# Mutating a nanobody against a TIGR00266 family protein

The target, a TIGR00266 family protein or one domain of it: MKYKIIGSTMQHLILELEPGEVVTAESGRLLFMSDNVKMETKVKGGFLGGLKRKIAGESFFMVYFSPVKGPGIVGFAAESPGKIIPVELGPGESMICQRDAFVASEESVEIEAAFVRRLGAGLFGGEGLFLQRVTGPGTFFVNIGGEIIEYNLEEGQRLLVDTSCVGMFQPSVTYEIRRIRGVRNILFGGESLFLVELTGPGKVWLQSMPVRELAREIGKYLSSGERRGGGFSIDIGGFKMGR

The starting binder, a 126-residue nanobody: EVQLLESGGGLVQAGDSLRLSCAASGRTSSLSIMGWFRQAPGKEREFVAAILLILDVTYYADSVKGRFTISRDNAKNTVYLQMNSLKPEDTAIYYCAARRRSSRISGLKLEAMNYWGQGTQVTVSS

Structure prediction before any mutation:
Amino acid sequence: MKYKIIGSTMQHLILELEPGEVVTAESGRLLFMSDNVKMETKVKGGFLGGLKRKIAGESFFMVYFSPVKGPGIVGFAAESPGKIIPVELGPGESMICQRDAFVASEESVEIEAAFVRRLGAGLFGGEGLFLQRVTGPGTFFVNIGGEIIEYNLEEGQRLLVDTSCVGMFQPSVTYEIRRIRGVRNILFGGESLFLVELTGPGKVWLQSMPVRELAREIGKYLSSGERRGGGFSIDIGGFKMGR
Amino acid sequence: EVQLLESGGGLVQAGDSLRLSCAASGRTSSLSIMGWFRQAPGKEREFVAAILLILDVTYYADSVKGRFTISRDNAKNTVYLQMNSLKPEDTAIYYCAARRRSSRISGLKLEAMNYWGQGTQVTVSS
């Protein structure tokens, strides 16, 4: 499967498919496709035999694309200004990425929910940390909002990150949601702040302007009169993942 | 693993029809493609037809388009090749083949196939 990433900060992904090749994408990412491409939505992991997999209490659906006669093309748009990164994985090699960052992958790439935690109501609902484990062999594509911020964490080195700003990280990096008490947001009546603690060793990729943060900033300029209750955190006690 | 067992080969006259079957057993849920290749005497093995299991998309070699139809029965993990209007040039050993979903090699190439049957002879007399 050949690919092209076009643009600088408003990128799109073009995949060139030969007969027998399959691309998997999250629903709603399609920009365009040639008229000979078949597209279907399926339950993740349930193609034959109707297998259902409960992933942290949510259904997980993927869209599949393949050409029906000759070669075909499928285009995917970035959700937000930023960069599309191709990530090549060897057999058994994996990466952890935030659900909203995933664009598309080769069929050979396995995608499983790794962690799902809702942390209150956001501007458009659905705030929280939603992580997927992506396992090769094959290539997958992530969209990092804004600029890509990379860190190589040493063993035991910790980084506290806003949940929306986590893009992806190597599975050697462990993560834990931290509730920060003592931070009193006058606007939110003493609600807790939640961050993700990433602990090395391993590489992390952060987003400088994920779509959720962009939407929040745009919201500040809307003529809505007095702003009330922009959001609040639900107290969900901390826990540690990936030990 | 996956085992593939072909049946339905034989001797027929030009213009006749024949139906091949390929039954898959074992870890069949891991398969992305099932299909047919053929090898005529003195020639290289060549692609005939395949079905992409996730989308039910079918593929045919140009030499068999309009004459051959591939289909499947999911309940029996079986793929069929209906061969109509047979020609002497269709004489070959027909092999069932399958590709794993996790294969590093995609497409319809010989190298992409992870499992092969033993083959069944089809002979078309003029």
């Amino acid at each position: 499967m050949k690919y092209k990433i076009i643009g600088s900060t408003m990128q799109h992904l073009i995949l060139e498919l030969e007969p027998g090749e399959v691309v998997t994408a999250e629903s709603g990412r399609l920009l365009f496709m040639s008229d000979n491409v078949k597209m279907e939505t399926k339950v993740k992991g349930g193609f034959l035999g109707g297998l259902k997999r409960k992933i942290a209490g949510e259904s997980f659906f993927m869209v599949y694309f393949s050409p029906v006669k000759g070669p075909g093309i499928v285009g995917f748009a970035a959700e937000s200004p930023g960069k599309i990164i191709p990530v090549e994985l060897g057999p058994g090699e994996s990466m952890i990425c935030q659900r909203d960052a995933f664009v598309a992958s080769e069929e050979s790439v396995e995608i499983e929910a790794a962690f799902v935690r809702r942390l209150g109501a956001g501007l458009f609902g659905g705030e929280g940390l939603f992580l997927q484990r992506v396992t090769g062999p094959g290539t997958f594509f992530v969209n990092i909002g804004g600029e890509i911020i990379e860190y190589n964490l040493e063993e035991g080195q910790r980084l506290l990150v806003d949940t929306s700003c986590v893009g992806m990280f190597q599975p050697s990096v462990t993560y834990e949601i931290r509730r920060i008490r003592g931070v009193r947001n006058i606007l939110f009546g003493g609600e807790s702040l939640f961050l993700v603690e990433l602990t090395g060793p391993g590489k992390v990729w952060l987003q400088s302007m994920p779509v959720r943060e962009l939407a929040r900033e745009i919201g500040k300029y809307l003529s809505s009169g007095e702003r009330r209750g922009g959001g609040f955190s639900i107290d969900i006690g901390g826990f540690k993942m990936g030990r | 693993e996956v085992q593939l067992l072909e049946s339905g080969g034989g001797l027929v006259q030009a213009g006749d029809s024949l139906r091949l079957s390929c039954a898959a057993s074992g870890r069949t849920s891991s398969l992305s493609i099932m299909g047919w290749f053929r090898q005529a005497p003195g020639k290289e093995r060549e692609f005939v037809a395949a079905i992409l299991l996730i989308l039910d998309v079918t593929y045919y070699a140009d030499s068999v388009k309009g004459r051959f139809t591939i289909s499947r029965d999911n309940a029996k993990n079986t793929v069929y090749l209906q061969m109509n209007s047979l020609k002497p040039e269709d004489t070959a050993i027909y092999y069932c083949a399958a590709r794993r979903r996790s294969s590093r090699i995609s497409g319809l190439k010989l190298e992409a196939m992870n499992y092969w049957g033993q083959g069944t002879q089809v002979t078309v007399s003029s």

The site spanned strands and loops of the target. The nanobody's CDR2 lay across target strand residues K38, E40, K42, Y64 and S66 and reached the P19–V22 loop. CDR3 met that same loop, along with the target's acidic E107 and E110.

All structures and outcomes here were computed, and none has been tested by experiment. Numbering runs sequentially along each chain and follows no antibody scheme. Each mutant was built on, and compared with, the working design, meaning the best one up to that point.

## I33M/Y59S

Binder I33, in CDR1, rested against target G20. Binder Y59, in CDR2, packed against target P19, G20 and V68 and hydrogen-bonded to S66 and the backbones of G20 and P67. The mutant was a far poorer predicted binder, with no reliable bound pose. Serine is probably too short to bridge those target segments, though I33M may have contributed.

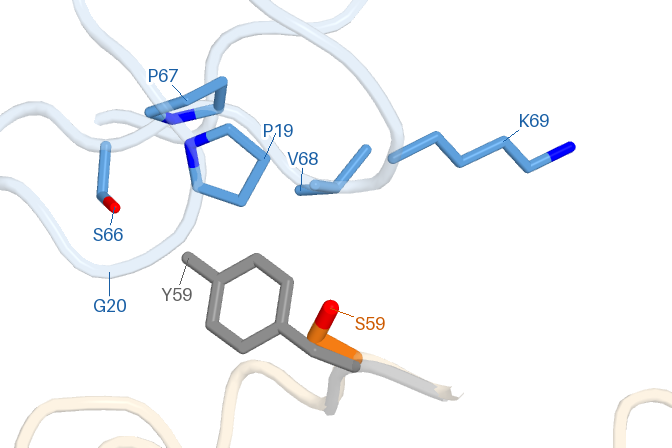
Y59S overlaid on the earlier pose near target P19, G20 and S66–V68, with the old side chain gray, the new one orange and target residues blue. These views use one predicted model apiece and draw its polar contacts as dashes; only those that persist from model to model count as bonds in the text.

## L55I/G107V

L55, in CDR2, lay against target E40, Y64 and S66, with a backbone hydrogen bond to K38. The binder's G107, in CDR3, grazed target P19, G20 and E21. Predicted binding was greatly reduced, and the model could not place the nanobody with confidence. Both mutations add a branch next to the backbone, which could have disturbed either loop.

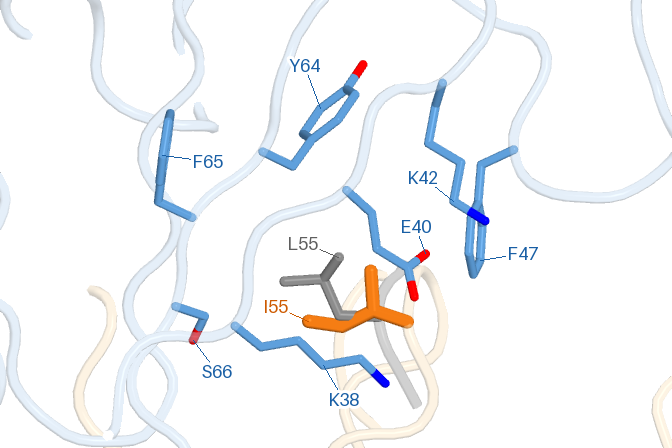
L55I overlaid on the earlier pose, beside target K38, E40, Y64 and S66.

## Y59F

This mutation removed only the hydroxyl from the binder tyrosine that linked target G20 to S66 and P67. The mutant came out far behind in the prediction and had no dependable pose. Since the ring remained, the hydroxyl's hydrogen bonding was probably essential to holding it there.

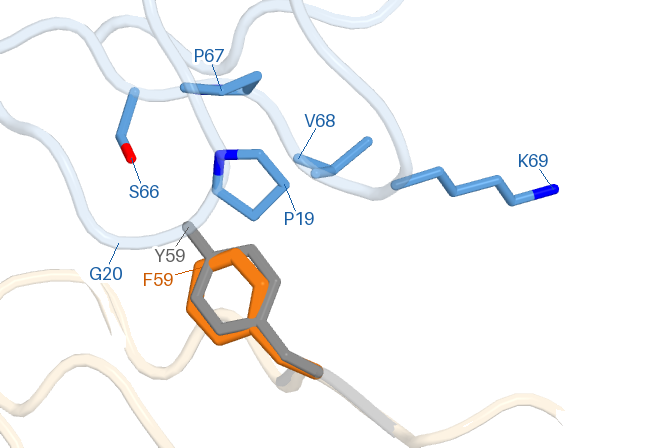
Y59F on the earlier pose, with target P19, G20, S66, P67 and V68.

## R99H

R99, in CDR3, formed a salt bridge with target E107 and a hydrogen bond to the backbone of target G20. By the model, the mutant was much less likely to bind, and no clear pose emerged. Histidine is shorter and mostly uncharged, so it probably could not serve both partners as arginine's guanidinium group did.

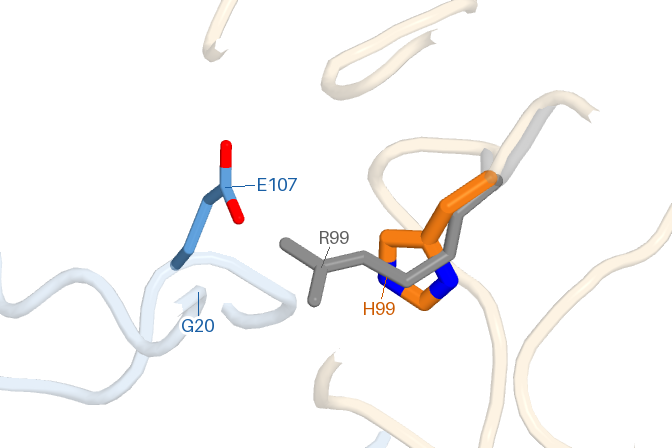
R99H on the earlier pose, with target G20 and E107.

## Y59L

Leucine offered an aliphatic side chain where the binder's tyrosine had packed against target P19, G20 and V68. This was expected to reduce affinity sharply, and the pose was uncertain. Like phenylalanine, leucine has no side-chain hydrogen bonds to offer, which again suggests that hydrophobic packing was not enough.

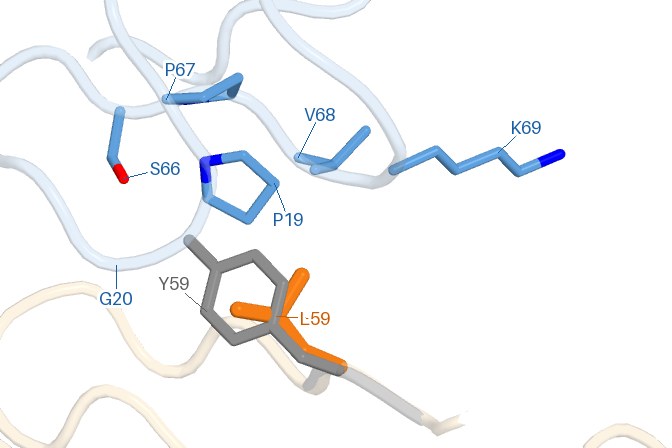
Y59L on the earlier pose, among target P19, G20 and S66–V68.

## S32Y/I54L

S32, in CDR1, only brushed target E107, while I54, in CDR2, packed against target K42 and Y64. The pair made a much poorer predicted binder, without a trustworthy pose. Tyrosine may have been too bulky, or leucine's shifted branch may have fitted badly; the two effects cannot be separated.

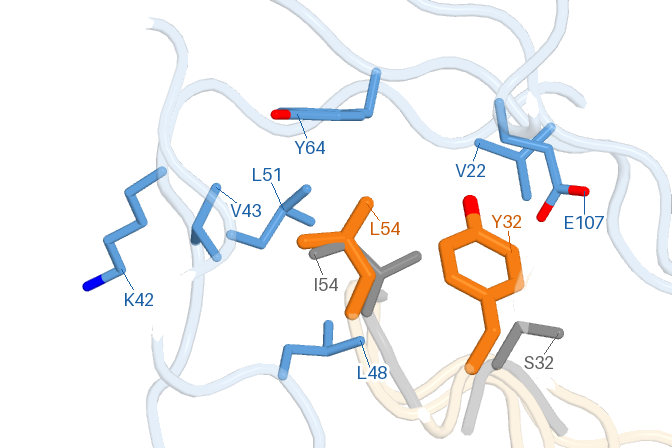
I54L and S32Y, with target residues including V22, K42, Y64 and E107.

## L55F/R99K

Binder L55 sat against target E40, Y64 and S66, and binder R99 joined target E107 to the G20 backbone. The model put this mutant far behind and gave it no settled pose. Phenylalanine may have crowded the strand surface. Lysine keeps the positive charge, but its single amino group may not span two partners. Either mutation could account for the loss.

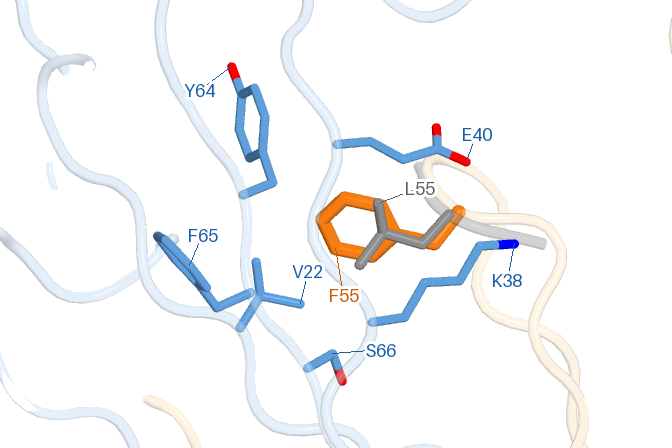
L55F on the earlier pose, with target K38, E40 and Y64–S66.

## S32R

Here a positive charge replaced the small binder serine at the edge of target E107. Predicted binding fell steeply, leaving no convincing pose. Any attraction to the glutamate apparently did not compensate. Together with the tyrosine mutant, this suggests little room for a large side chain at position 32.

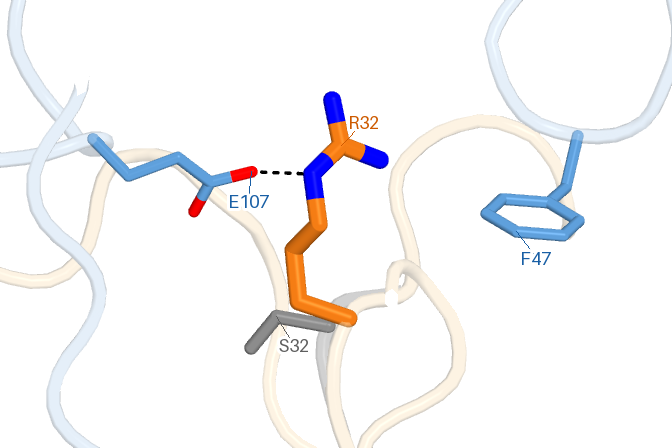
S32R, with target F47 and E107.

## I54M/L55E

These CDR2 neighbors shared target Y64, with I54 also touching K42 and L55 touching K38, E40 and S66. The mutant was far less likely to bind, by the model, and its placement was unreliable. Glutamate would put a negative charge beside target E40, and flexible methionine may pack less snugly than isoleucine, but neither was tested alone.

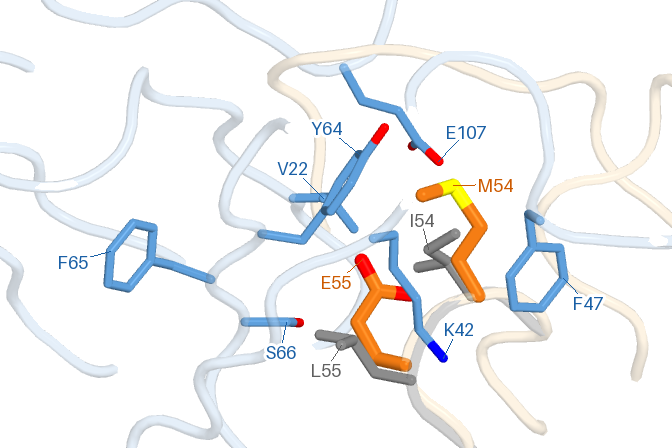
L55E and I54M on the earlier pose, near target residues including K42, Y64, F65 and S66.

## V57I

Binder V57, in CDR2, packed against target K38 and V68, and isoleucine lengthened it by one carbon. The mutant was a better predicted binder and became the working design. I57 kept both contacts and also reached target S66, so the extra carbon probably filled spare room while preserving valine's branching.

Elsewhere, binder I54 gained contact with target V22 and binder R104 with target G138. Y59 lost its hydrogen bond to target S66, which suggests that its bonds to the target backbone mattered more.

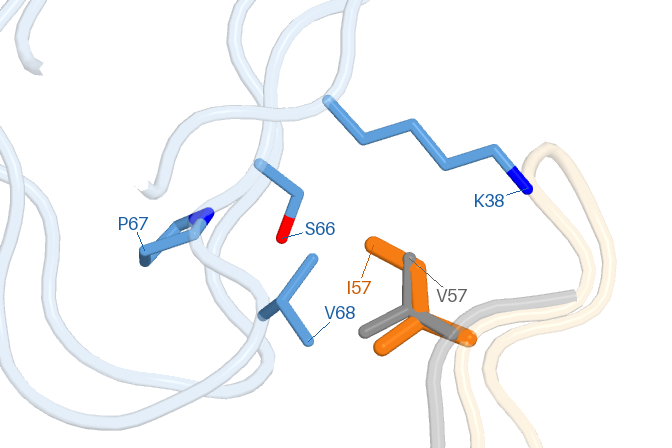
V57I, with target K38, S66, P67 and V68.

## I54S/E111S

In the working design, binder I54 lay against target V22, K42 and Y64, whereas E111, in CDR3, made no consistent contact with the target. The two serines were expected to reduce affinity greatly, and no firm pose was found. Shrinking I54 would remove much of its hydrophobic packing, although an indirect effect of E111S was also possible.

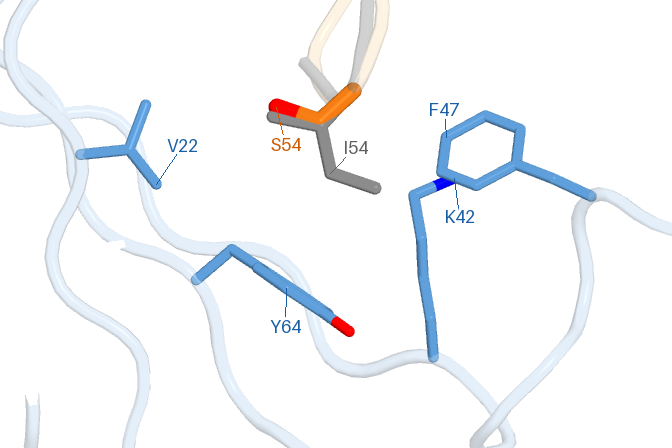
I54S on the earlier pose, with target V22, K42, F47 and Y64.

## D56S/I57L

Binder D56 skimmed target K38, and I57 packed against target K38, S66 and V68. This mutant came out far behind in the prediction, without a credible pose. Leucine lacks the branch next to the backbone that valine and isoleucine share, which may have spoiled the fit. Alternatively, the aspartate may have helped shape CDR2 or attract the lysine.

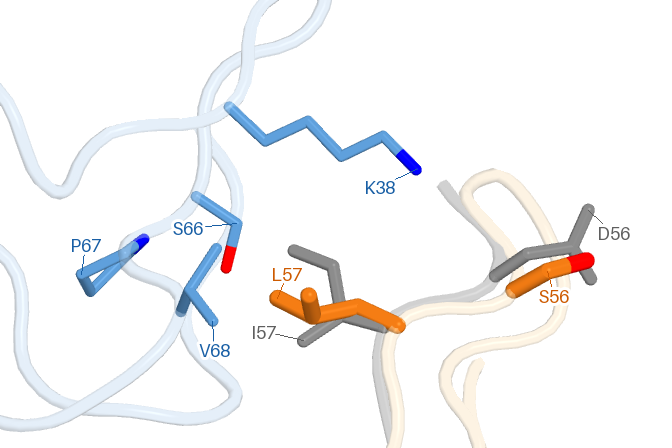
I57L and D56S on the earlier pose, with target K38 and S66–V68.

## E111A

This mutation removed the acidic group from a CDR3 residue with no lasting target contact. Predicted binding was sharply reduced, and the nanobody could not be placed reliably. The interface contacts do not explain this. E111 may support the shape of the arginine-rich CDR3, and its loss could also have been behind the I54S/E111S result.

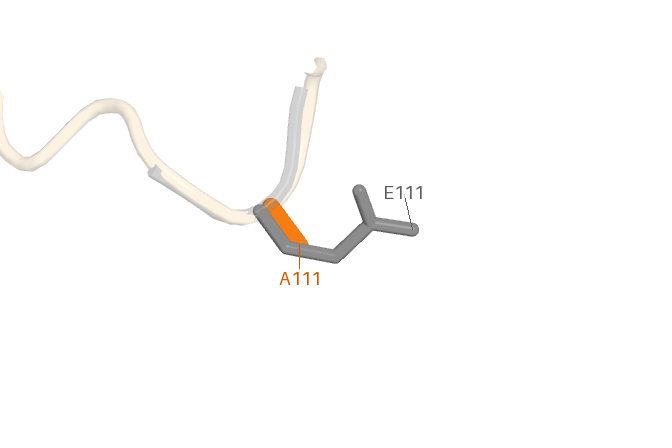
E111A on the earlier pose, with no target residue close enough to be drawn.

## I33L/T58E

By this point binder I33 made only glancing contact with target G20, and T58, in CDR2, had no regular partner on the target. Predicted binding improved, and both mutations were carried into the working design. Neither L33 nor E58 touched the target consistently, so any benefit was probably indirect and cannot be assigned to one of them.

Binder Y59 regained its hydrogen bond to target S66 and packed against V68. Binder R104 exchanged target G138 for P91, while binder S106 lost its packing and hydrogen bond with target E21. These shifts suggest a small reseating of the loops.

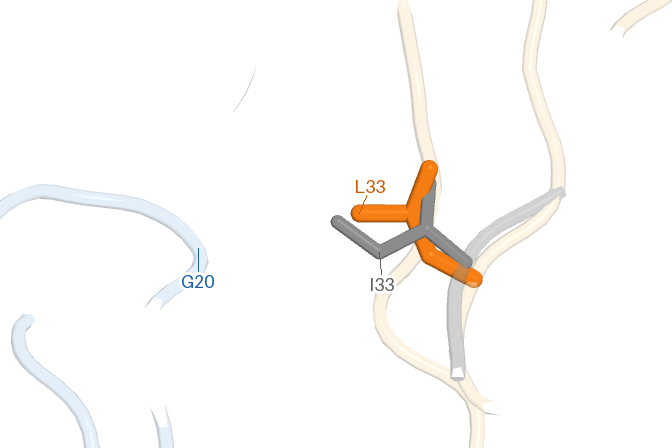
I33L, with target G20.

## R101P

R101, in CDR3, packed against target E107 and formed a salt bridge with target E110. The proline mutant was a far poorer predicted binder with no well-defined pose, and the working design stayed as it was. Proline removes the charge and restricts the backbone, so the loss could reflect the missing salt bridge, a distorted loop or both.

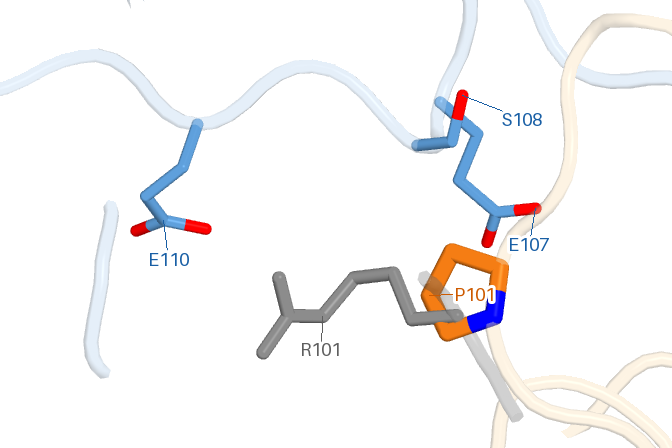
R101P on the earlier pose, with target E107, S108 and E110.

## The final design and what the target wants

The best design combined I33L, V57I and T58E: EVQLLESGGGLVQAGDSLRLSCAASGRTSSLSLMGWFRQAPGKEREFVAAILLILDIEYYADSVKGRFTISRDNAKNTVYLQMNSLKPEDTAIYYCAARRRSSRISGLKLEAMNYWGQGTQVTVSS

It came out far ahead of the starting nanobody in the prediction, although confidence in its modelled interface was only moderate.

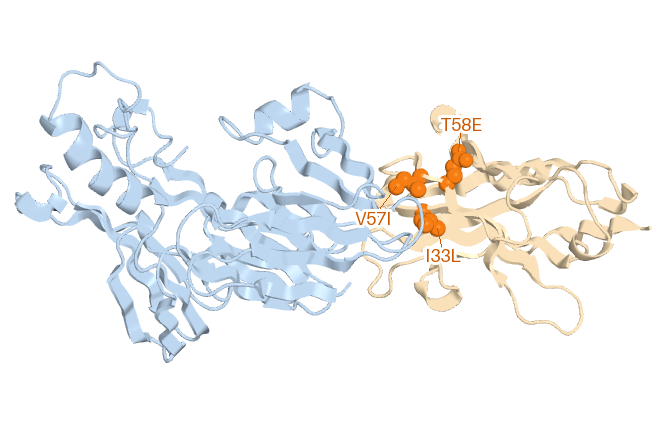
The final complex, with the target pale blue, the binder pale orange and the side chains that differ from the start as orange spheres.

The predictions favor hydrophobic CDR2 side chains over the target's strands and adjoining loops: binder L52 against V22, I54 against V22, K42 and Y64, and L55 against E40 and Y64–S66, with its backbone bonded to K38. Every mutant at 54 or 55 fared badly, though each carried a second mutation. At binder position 57, isoleucine was favored over valine for covering target K38, S66 and V68. Position 59 appears to need tyrosine, whose ring packs against the target while its hydroxyl bonds to the G20 and P67 backbones.

In CDR3, the predictions favor keeping R99 between target G20 and E107, and R101 against target E107 and E110. Binder R104 on target P91 and P137, and L108 on P19 and G20, completed the interface but were never mutated.

The model argues against large side chains at binder position 32, loss of the Y59 hydroxyl, histidine at 99 and proline at 101. It also favors retaining E111, L33 and E58, a reminder that residues without steady target contacts can still influence predicted binding.